Side-chain recognition between a minibinder and Pseudomonas FliT

The surface covered in this study lay mainly along one helix of FliT, a flagellar protein from Pseudomonas. It offered a strip of alanine, methionine, tyrosine, isoleucine and leucine side chains, bordered by polar and charged groups. A minibinder of 94 residues was varied against it, and each mutant was made from and compared with the working design, meaning the best sequence up to that point. Every structure and outcome described here was predicted by computation, and none was measured.

Target sequence: MSQSNPNTVKVGEFRQRYEHLYRKLSDYHACCSAEEVRTWKRVTQALLEEVSALKCGRASPEDLDAHRHAVAAVTERLAAADQRIEAYAMINAAKAALQQPTRPALRLIQGGKLH

Starting binder sequence: QRELTPEERAAQDRRLARARPRLGRRLRRKIPPGFPPERAEELVALILEIFDQVGPKAPPEMTGTLEDAIVDVFFAQVLREQREAARASRRGGR

Predicted starting complex, target first:
Amino acid sequence: MSQSNPNTVKVGEFRQRYEHLYRKLSDYHACCSAEEVRTWKRVTQALLEEVSALKCGRASPEDLDAHRHAVAAVTERLAAADQRIEAYAMINAAKAALQQPTRPALRLIQGGKLH
Amino acid sequence: QRELTPEERAAQDRRLARARPRLGRRLRRKIPPGFPPERAEELVALILEIFDQVGPKAPPEMTGTLEDAIVDVFFAQVLREQREAARASRRGGR
């Protein structure tokens, strides 16, 4: 029909990809350490670039709006990631400092990991 | 890491004092229905103590990001405890 753009995809793939990108916001909220945020940032930046470039001629207005929203939300979150990495580093240091041997009521992360 | 003037430190202390009750309300809104209320308050108190430790050390421009990160750490802990309670119930057989 016409010369294809390498970033042109069918509706199913378009939806799957922007939904995947949007789920990265939930992954971000699950990060509890600077290391986890750094990994999230690297992976999510690559996915954002890929998803931002996608084209889908048959996308509904609802799909186009959802794509735009996912791209914008993740872009905003990525722009703040370095400061957030520092925030988590400070929080984790404070958690470690509060876990003194004589403070058994501090069970916030005893069964989890401090990174 | 940043060195603040005495005036800047006083302004930051005031910002942190206003932020603390706001943060407490944000944390409580994240508690799901049915979560044990005594444990929820214990977690809120622990998280607010973390805020008290880190807030004064952070650059003033970082306060909002710090609040957001603290809410996320809190909610992750709440979800973890819910998952552990659900697992314990399945193993315990009631």
């Amino acid at each position: 029909m016409s010369q294809s753009n390498p970033n042109t995809v069918k509706v199913g793939e378009f939806r799957q990809r922007y939904e995947h990108l949007y789920r990265k916001l939930s992954d971000y909220h699950a990060c509890c350490s600077a290391e986890e945020v750094r990994t999230w940032k690297r992976v999510t930046q690559a996915l954002l670039e890929e998803v931002s470039a996608l084209k889908c001629g048959r996308a509904s207005p609802e799909d186009l709006d959802a794509h735009r929203h996912a791209v914008a939300a993740v872009t905003e979150r990525l722009a703040a990631a370095d400061q957030r990495i520092e925030a988590y580093a400070m929080i984790n240091a404070a958690k470690a400092a509060l876990q003194q041997p004589t403070r058994p009521a501090l069970r916030l992360i005893q069964g989890g990991k401090l990174h | 890491q940043r060195e603040l003037t005495p005036e800047e430190r006083a302004a930051q202390d005031r910002r942190l004092a206003r932020a603390r009750p706001r943060l407490g309300r944000r944390l409580r809104r994240k508690i799901p229905p049915g979560f044990p209320p005594e444990r929820a308050e214990e977690l809120v108190a622990l998280i607010l103590e973390i805020f008290d430790q880190v807030g004064p050390k952070a650059p003033p421009e970082m306060t909002g990001t710090l609040e957001d990160a603290i809410v996320d750490v809190f909610f992750a802990q709440v979800l973890r405890e819910q998952r552990e309670a659900a697992r314990a119930s399945r193993r315990g057989g009631r």

At the start, binder helix 2 placed Ile50 against target Ile91 and Lys95, and Val54 against target Met90. The following loop contributed Ala58 and Met62. From binder helix 3, Leu66 and Ile70 met target Ile91, Ala69 and Val73 rested on target Tyr88, and Asp72 formed a salt bridge with target Arg84. All mutations below are in the binder.

Glu42Val gave a poorer predicted binder than the starting design. Neither the glutamate nor the valine at this helix 2 position kept a steady contact with FliT. The binder shifted on the target, but no direct contact explained the loss.

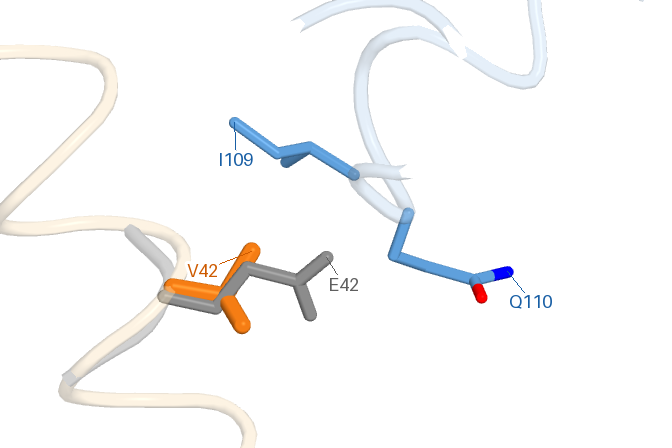
Glu42Val is shown near target Ile109 and Gln110, with the old binder laid onto the new pose, the old side chain in gray, the new one in orange and target residues in blue. In every panel, a dashed line is a polar contact in that particular model; some don't hold up in repeat predictions, and the text doesn't count them.

Lys57Ala + Ala69Gln came out far behind in the prediction. Binder Lys57 had only grazed target Met90, while Ala69 had rested its methyl group on target Tyr88. The mutant could not be placed reliably on FliT. A long polar glutamine may have fitted badly where the helices approached closely, although the two mutations were not separated.

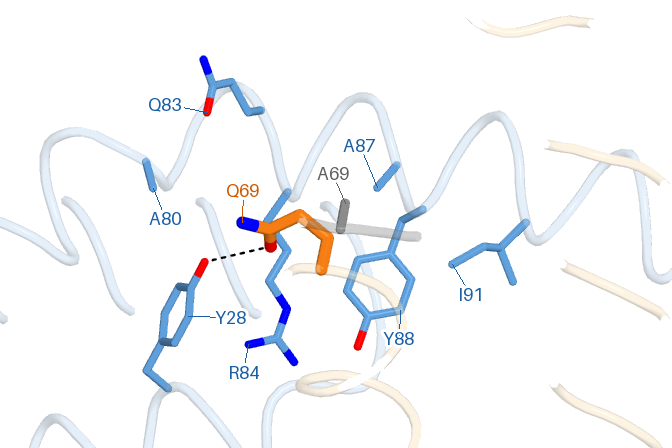
Ala69Gln is shown among target Arg84, Ala87, Tyr88 and Ile91.

Ala69Trp + Gln77Val was far inferior by the score. It put a bulky indole in place of the methyl facing target Tyr88, and replaced a helix 3 glutamine that had just brushed target Ile109. No dependable complex emerged, so crowding at binder position 69 was a plausible but unproven cause.

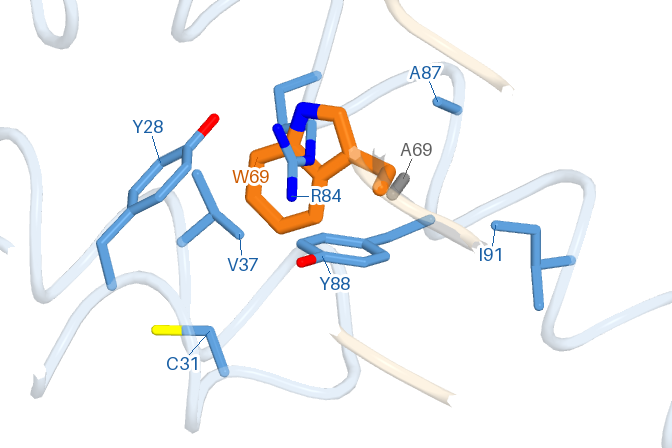
Ala69Trp, laid onto the earlier design's pose, is shown with target Tyr28, Arg84, Tyr88 and Ile91.

Ala69Trp + Asp72Ser was predicted to impair binding severely. Besides enlarging the residue against target Tyr88, it removed the carboxylate that had paired with target Arg84. The binder's placement was again uncertain, and either the added bulk or the lost charge could have been responsible.

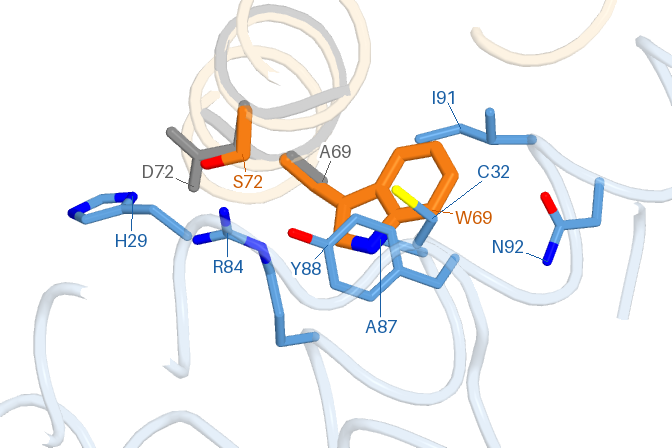
Ala69Trp + Asp72Ser, laid onto the earlier design's pose, is shown with target Cys32, Arg84 and Tyr88.

Pro59Ile + Asp72Leu made a much poorer predicted binder, with no trustworthy docking arrangement. Pro59, in the binder loop, had made no steady target contact, though its ring may have restrained the backbone. Leucine at binder position 72 could not reproduce the salt bridge to target Arg84. Both changes may have contributed.

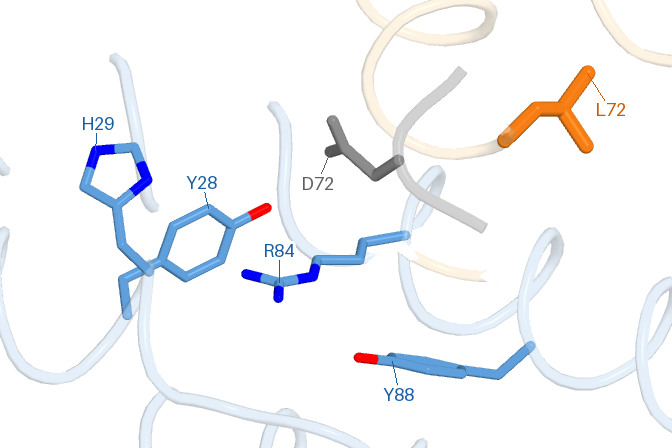
Asp72Leu is shown beside target Tyr28, His29, Arg84 and Tyr88.

Val54Leu + Gln77Glu was expected to hurt binding. Binder Val54 had lain against target Met90, whereas Gln77 had scarcely reached target Ile109. Leucine is longer than valine and branches farther from the backbone, which might have disturbed the fit, but the modelled complex was too uncertain to show this. The starting sequence remained the working design.

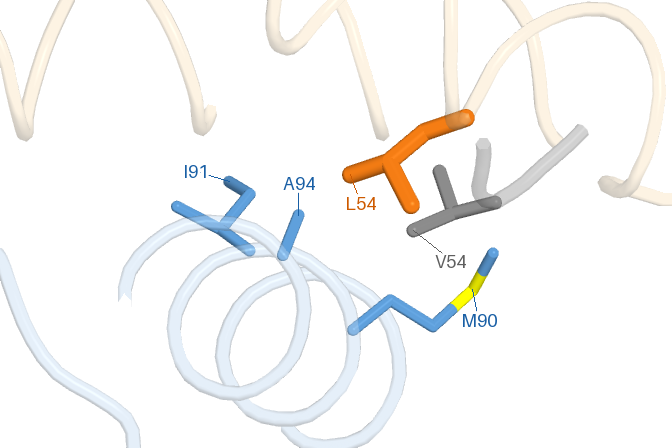
Val54Leu is shown with target Met90, Ile91 and Ala94.

Ile47Tyr was predicted to improve binding and became the working design. The helix 2 isoleucine had made only glancing contact with target Leu108. The tyrosine both lay against target Lys95 and hydrogen-bonded to it, and in the shifted pose binder Gln77 gained a hydrogen bond to the same lysine. Tyrosine probably suited this site because lysine has a dual character: a hydrocarbon stem that a ring can cover, and a charged tip that can donate a hydrogen bond to a hydroxyl.

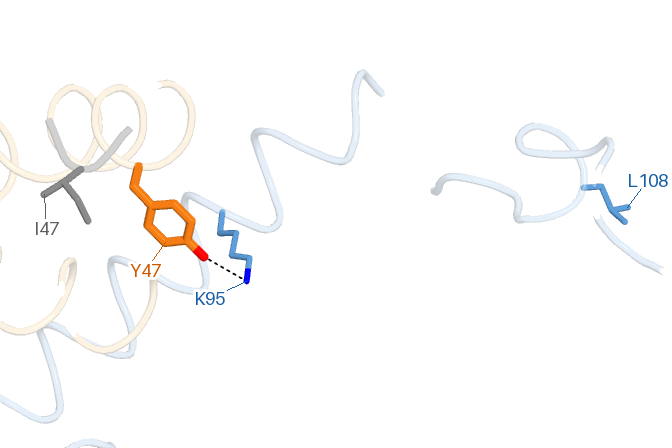
Ile47Tyr is shown with target Lys95 and Leu108.

Tyr47Ile + Val54Ile came out behind the new working design in the prediction. The restored Ile47 had no steady partner, and target Lys95 lost its hydrogen bonds to binder positions 47 and 77. Binder Asp72 also lost a hydrogen bond to target Tyr88. Ile54 reached target Ile91 as well as Met90, and binder Arg80 no longer sat near the like charge of target Lys95, but these changes apparently did not compensate.

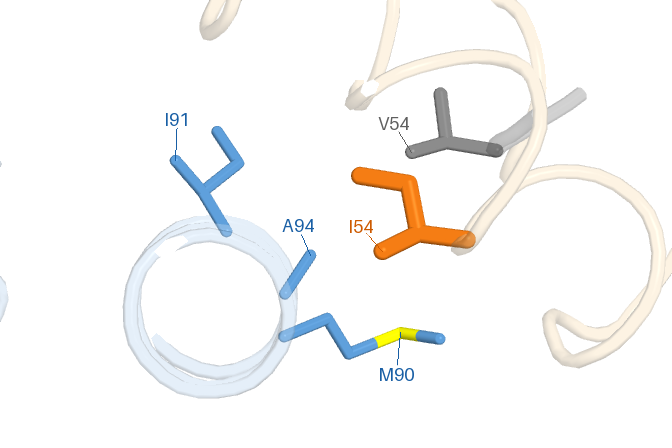
Val54Ile is shown beside target Met90, Ile91 and Ala94.

Ala58Tyr + Asp72Glu was superior by the score, and both mutations were carried forward with Tyr47. In the binder loop, Ala58 had touched only target Met90. Tyr58 spread over target Gln83, Ala87 and Met90 and hydrogen-bonded to the backbone of Gln83, suggesting that the small Ala87 left room for a flat ring. Binder Lys57 settled against target Met90, while binder Met62 gave up target Glu86, Ala87 and Met90. On binder helix 3, Asp72 had contacted target Cys32 and Tyr88, whereas the longer Glu72 lay against target Ala30 and Cys32.

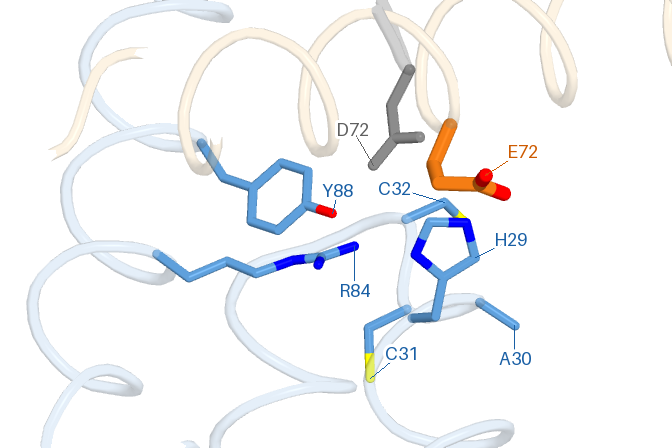
Asp72Glu is shown among target Ala30, Cys32, Arg84 and Tyr88.

Gln53Tyr + Lys57Phe was expected to hurt binding greatly. On binder helix 2, position 53 exchanged target Leu98 for Ala94, and Phe57 touched target Met90 as the lysine had. Binder Tyr58 lost its hold on target Gln83, and its hydrogen bond moved to the backbone of target Ala87. The two new rings may therefore have displaced a well-seated neighbor.

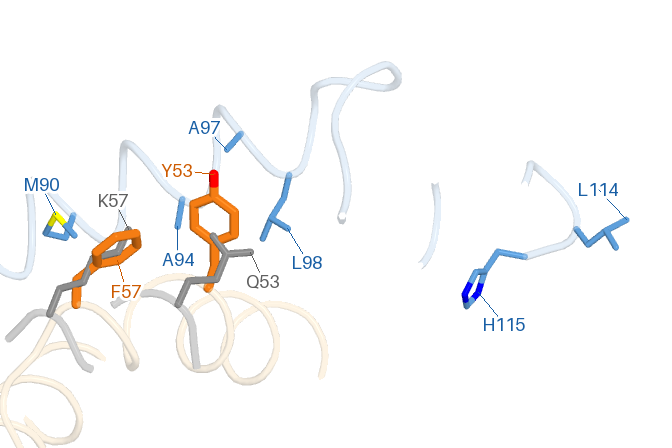
Gln53Tyr + Lys57Phe is shown with target Met90, Ala94, Ala97 and Leu98.

Pro59Ile + Glu72Leu fell far behind in the prediction. In the working design, binder Pro59 now rested on target Gln83, but isoleucine found no steady contact. Leu72 only skimmed its surroundings, including target Cys32, Arg84 and Tyr88, where glutamate had fitted against Ala30 and Cys32. Both sites lost packing despite receiving hydrophobic residues, and their shares of the loss were unresolved.

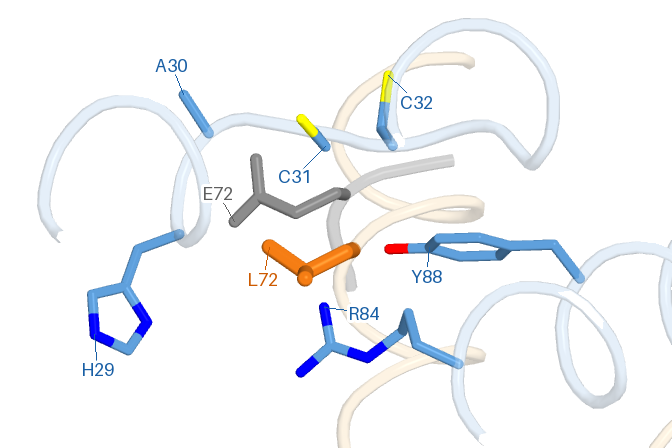
Glu72Leu is shown with target His29, Ala30, Cys32, Arg84 and Tyr88.

Glu72Asp, a single reversion, was inferior by the score. The aspartate gave up target Ala30 but kept Cys32, lay against and hydrogen-bonded to target Tyr88, and formed a salt bridge with target Arg84. These attractive-looking contacts did not explain the result. The comparison did isolate a preference for glutamate, perhaps because its extra methylene extended a polar side chain toward target Ala30.

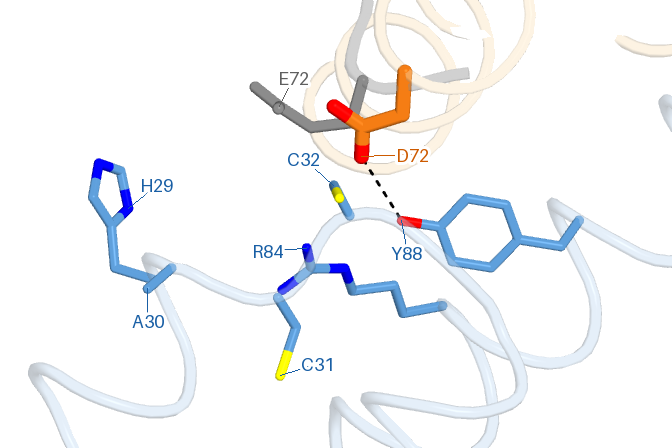
Glu72Asp is shown among target Ala30, Cys32, Arg84 and Tyr88.

Tyr58Ala + Leu66Ile was a far poorer predicted binder. Ala58 retained only target Met90, and binder Lys57 lost its contact with that residue. On binder helix 3, Leu66 had pressed against target Ile91, whereas Ile66 made only marginal contact with Ala87 and Ile91. Moving the branch nearer the backbone may have withdrawn bulk from the interface.

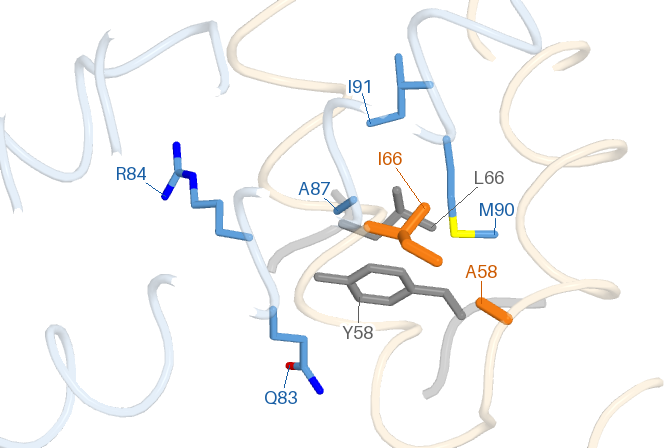
Tyr58Ala + Leu66Ile is shown with target Gln83, Ala87, Met90 and Ile91.

Tyr58Ala alone was predicted to impair binding. The ring's contacts with target Gln83 and Ala87 disappeared, along with its backbone hydrogen bond and the contact between binder Lys57 and target Met90. Binder Met62 returned to target Glu86 and Ala87, and binder Thr65 to target Gln83, without making up the difference. This supported a contribution from Tyr58 itself, and the larger loss in the preceding mutant suggested that Leu66Ile carried its own cost.

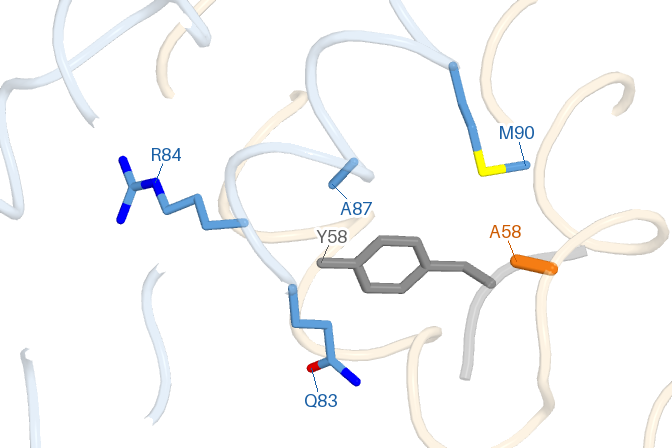
Tyr58Ala is shown beside target Gln83, Arg84, Ala87 and Met90.

Gln77Glu came out about level in the prediction, and the working design kept its glutamine. The hydrogen bond to target Lys95 became a salt bridge. A charged group costs more to remove from water than a neutral amide, which may have offset the added attraction.

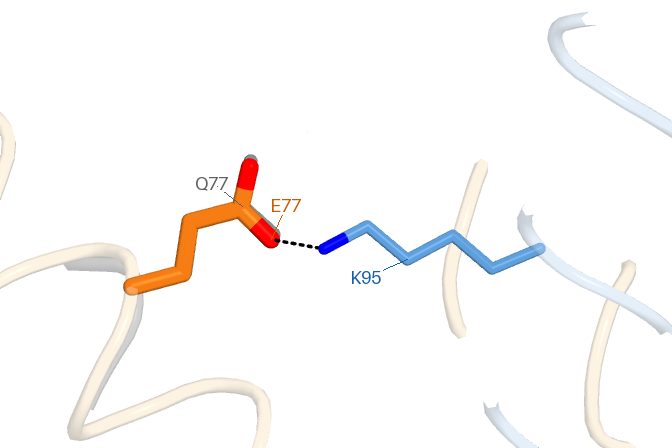
Gln77Glu is shown with target Lys95.

Arg26Lys + Tyr58Gln was markedly inferior by the score. Arg26, on binder helix 1, had lightly touched target His29, and lysine kept no steady contact. Gln58 reached target Met90 but reproduced neither the ring's coverage nor its backbone hydrogen bond. Binder Thr65 also lost target Arg84, and binder Glu72 lost target Cys32. Removal of the ring was a likely cause, although an effect of Arg26Lys could not be excluded.

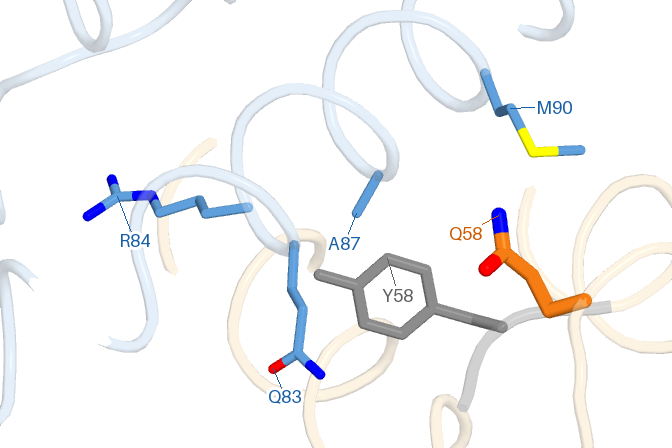
Tyr58Gln is shown with target Gln83, Arg84, Ala87 and Met90.

Ala69Leu + Val73Trp was predicted to impair binding greatly. Binder Ala69 and Val73, one helical turn apart, had both lain on target Tyr88, with Val73 also touching target Ile91. Enlarging both left no reliable bound structure. Since the replacements were hydrophobic, excess size seemed the likelier fault.

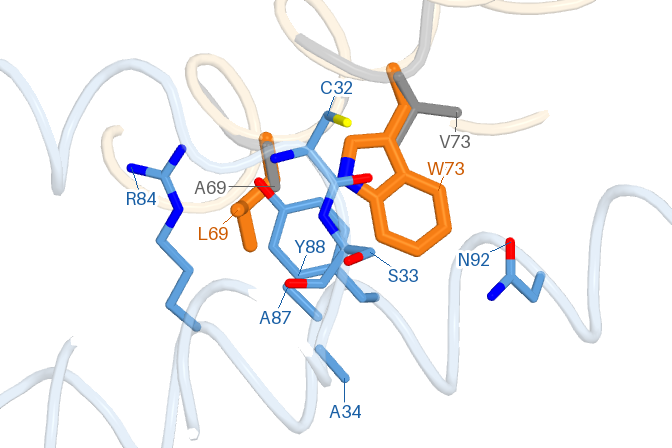
Ala69Leu + Val73Trp, laid onto the earlier design's pose, is shown with target Cys32, Arg84, Tyr88 and Asn92.

Tyr47Ile + Ala69Asn came out far behind in the prediction. The binder adopted a different pose, in which Ile47 touched target Ile91 and the tyrosine's hydrogen bond to target Lys95 was gone. Binder position 69 left target Tyr88 for Gln83 and Arg84, hydrogen-bonding to the latter. These new contacts probably reflected a less favorable placement of the whole binder, to which either mutation could have contributed.

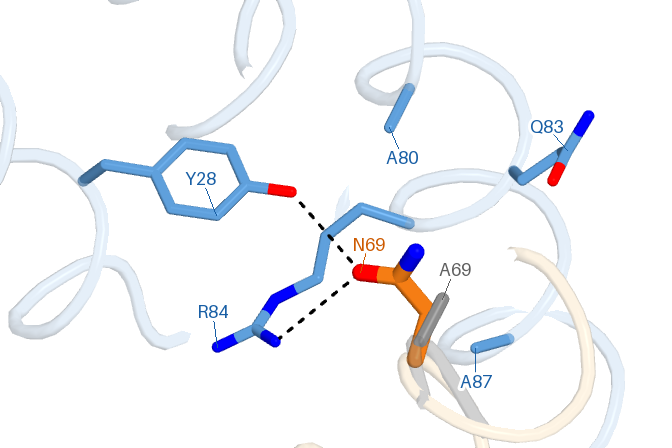
Ala69Asn is shown near target Gln83, Arg84 and Ala87, with the old binder laid onto the new pose.

The best design overall was Ile47Tyr + Ala58Tyr + Asp72Glu. It was a far better predicted binder than the start, and its interface was modelled with confidence.

Final binder sequence: QRELTPEERAAQDRRLARARPRLGRRLRRKIPPGFPPERAEELVALYLEIFDQVGPKYPPEMTGTLEDAIVEVFFAQVLREQREAARASRRGGR

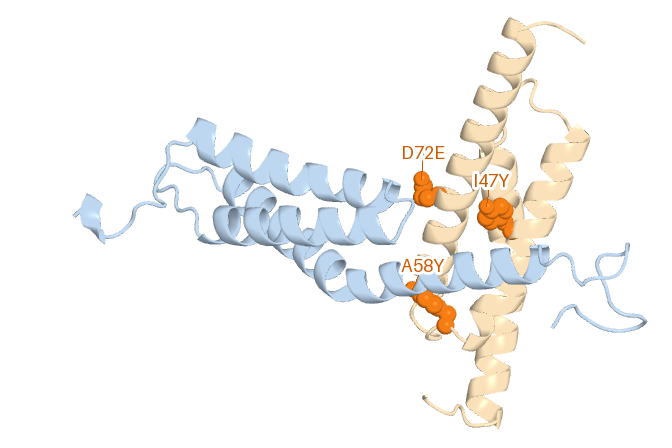
The whole final complex is shown with the target in pale blue, the binder in pale orange and the side chains that differ from the start as orange spheres.

Against this face of FliT, the predictions favored a closely fitted aliphatic center. Binder Ile50, Leu66, Ile70 and Val73 gathered around target Ile91, binder Val54 met target Met90, and binder Ala69 and Val73 lay on target Tyr88. Around that center they favored side chains combining packing surface with a polar tip: tyrosine at binder position 47 for target Lys95, tyrosine at 58 to span target Gln83, Ala87 and Met90 and bond to the backbone, and glutamate at 72 to reach target Ala30 and Cys32. At binder position 77, glutamine and glutamate served about equally as partners for target Lys95.

The predictions disfavored removing either tyrosine and shortening Glu72, even when a salt bridge resulted. Every mutant that enlarged binder Ala69 fell far behind, whether the replacement was polar or hydrophobic, although each also carried a second mutation. With the same caution about paired changes, they argued against reshaping binder Val54 or Leu66, replacing Pro59, placing leucine or serine at 72, and adding aromatic bulk at 53, 57 or 73.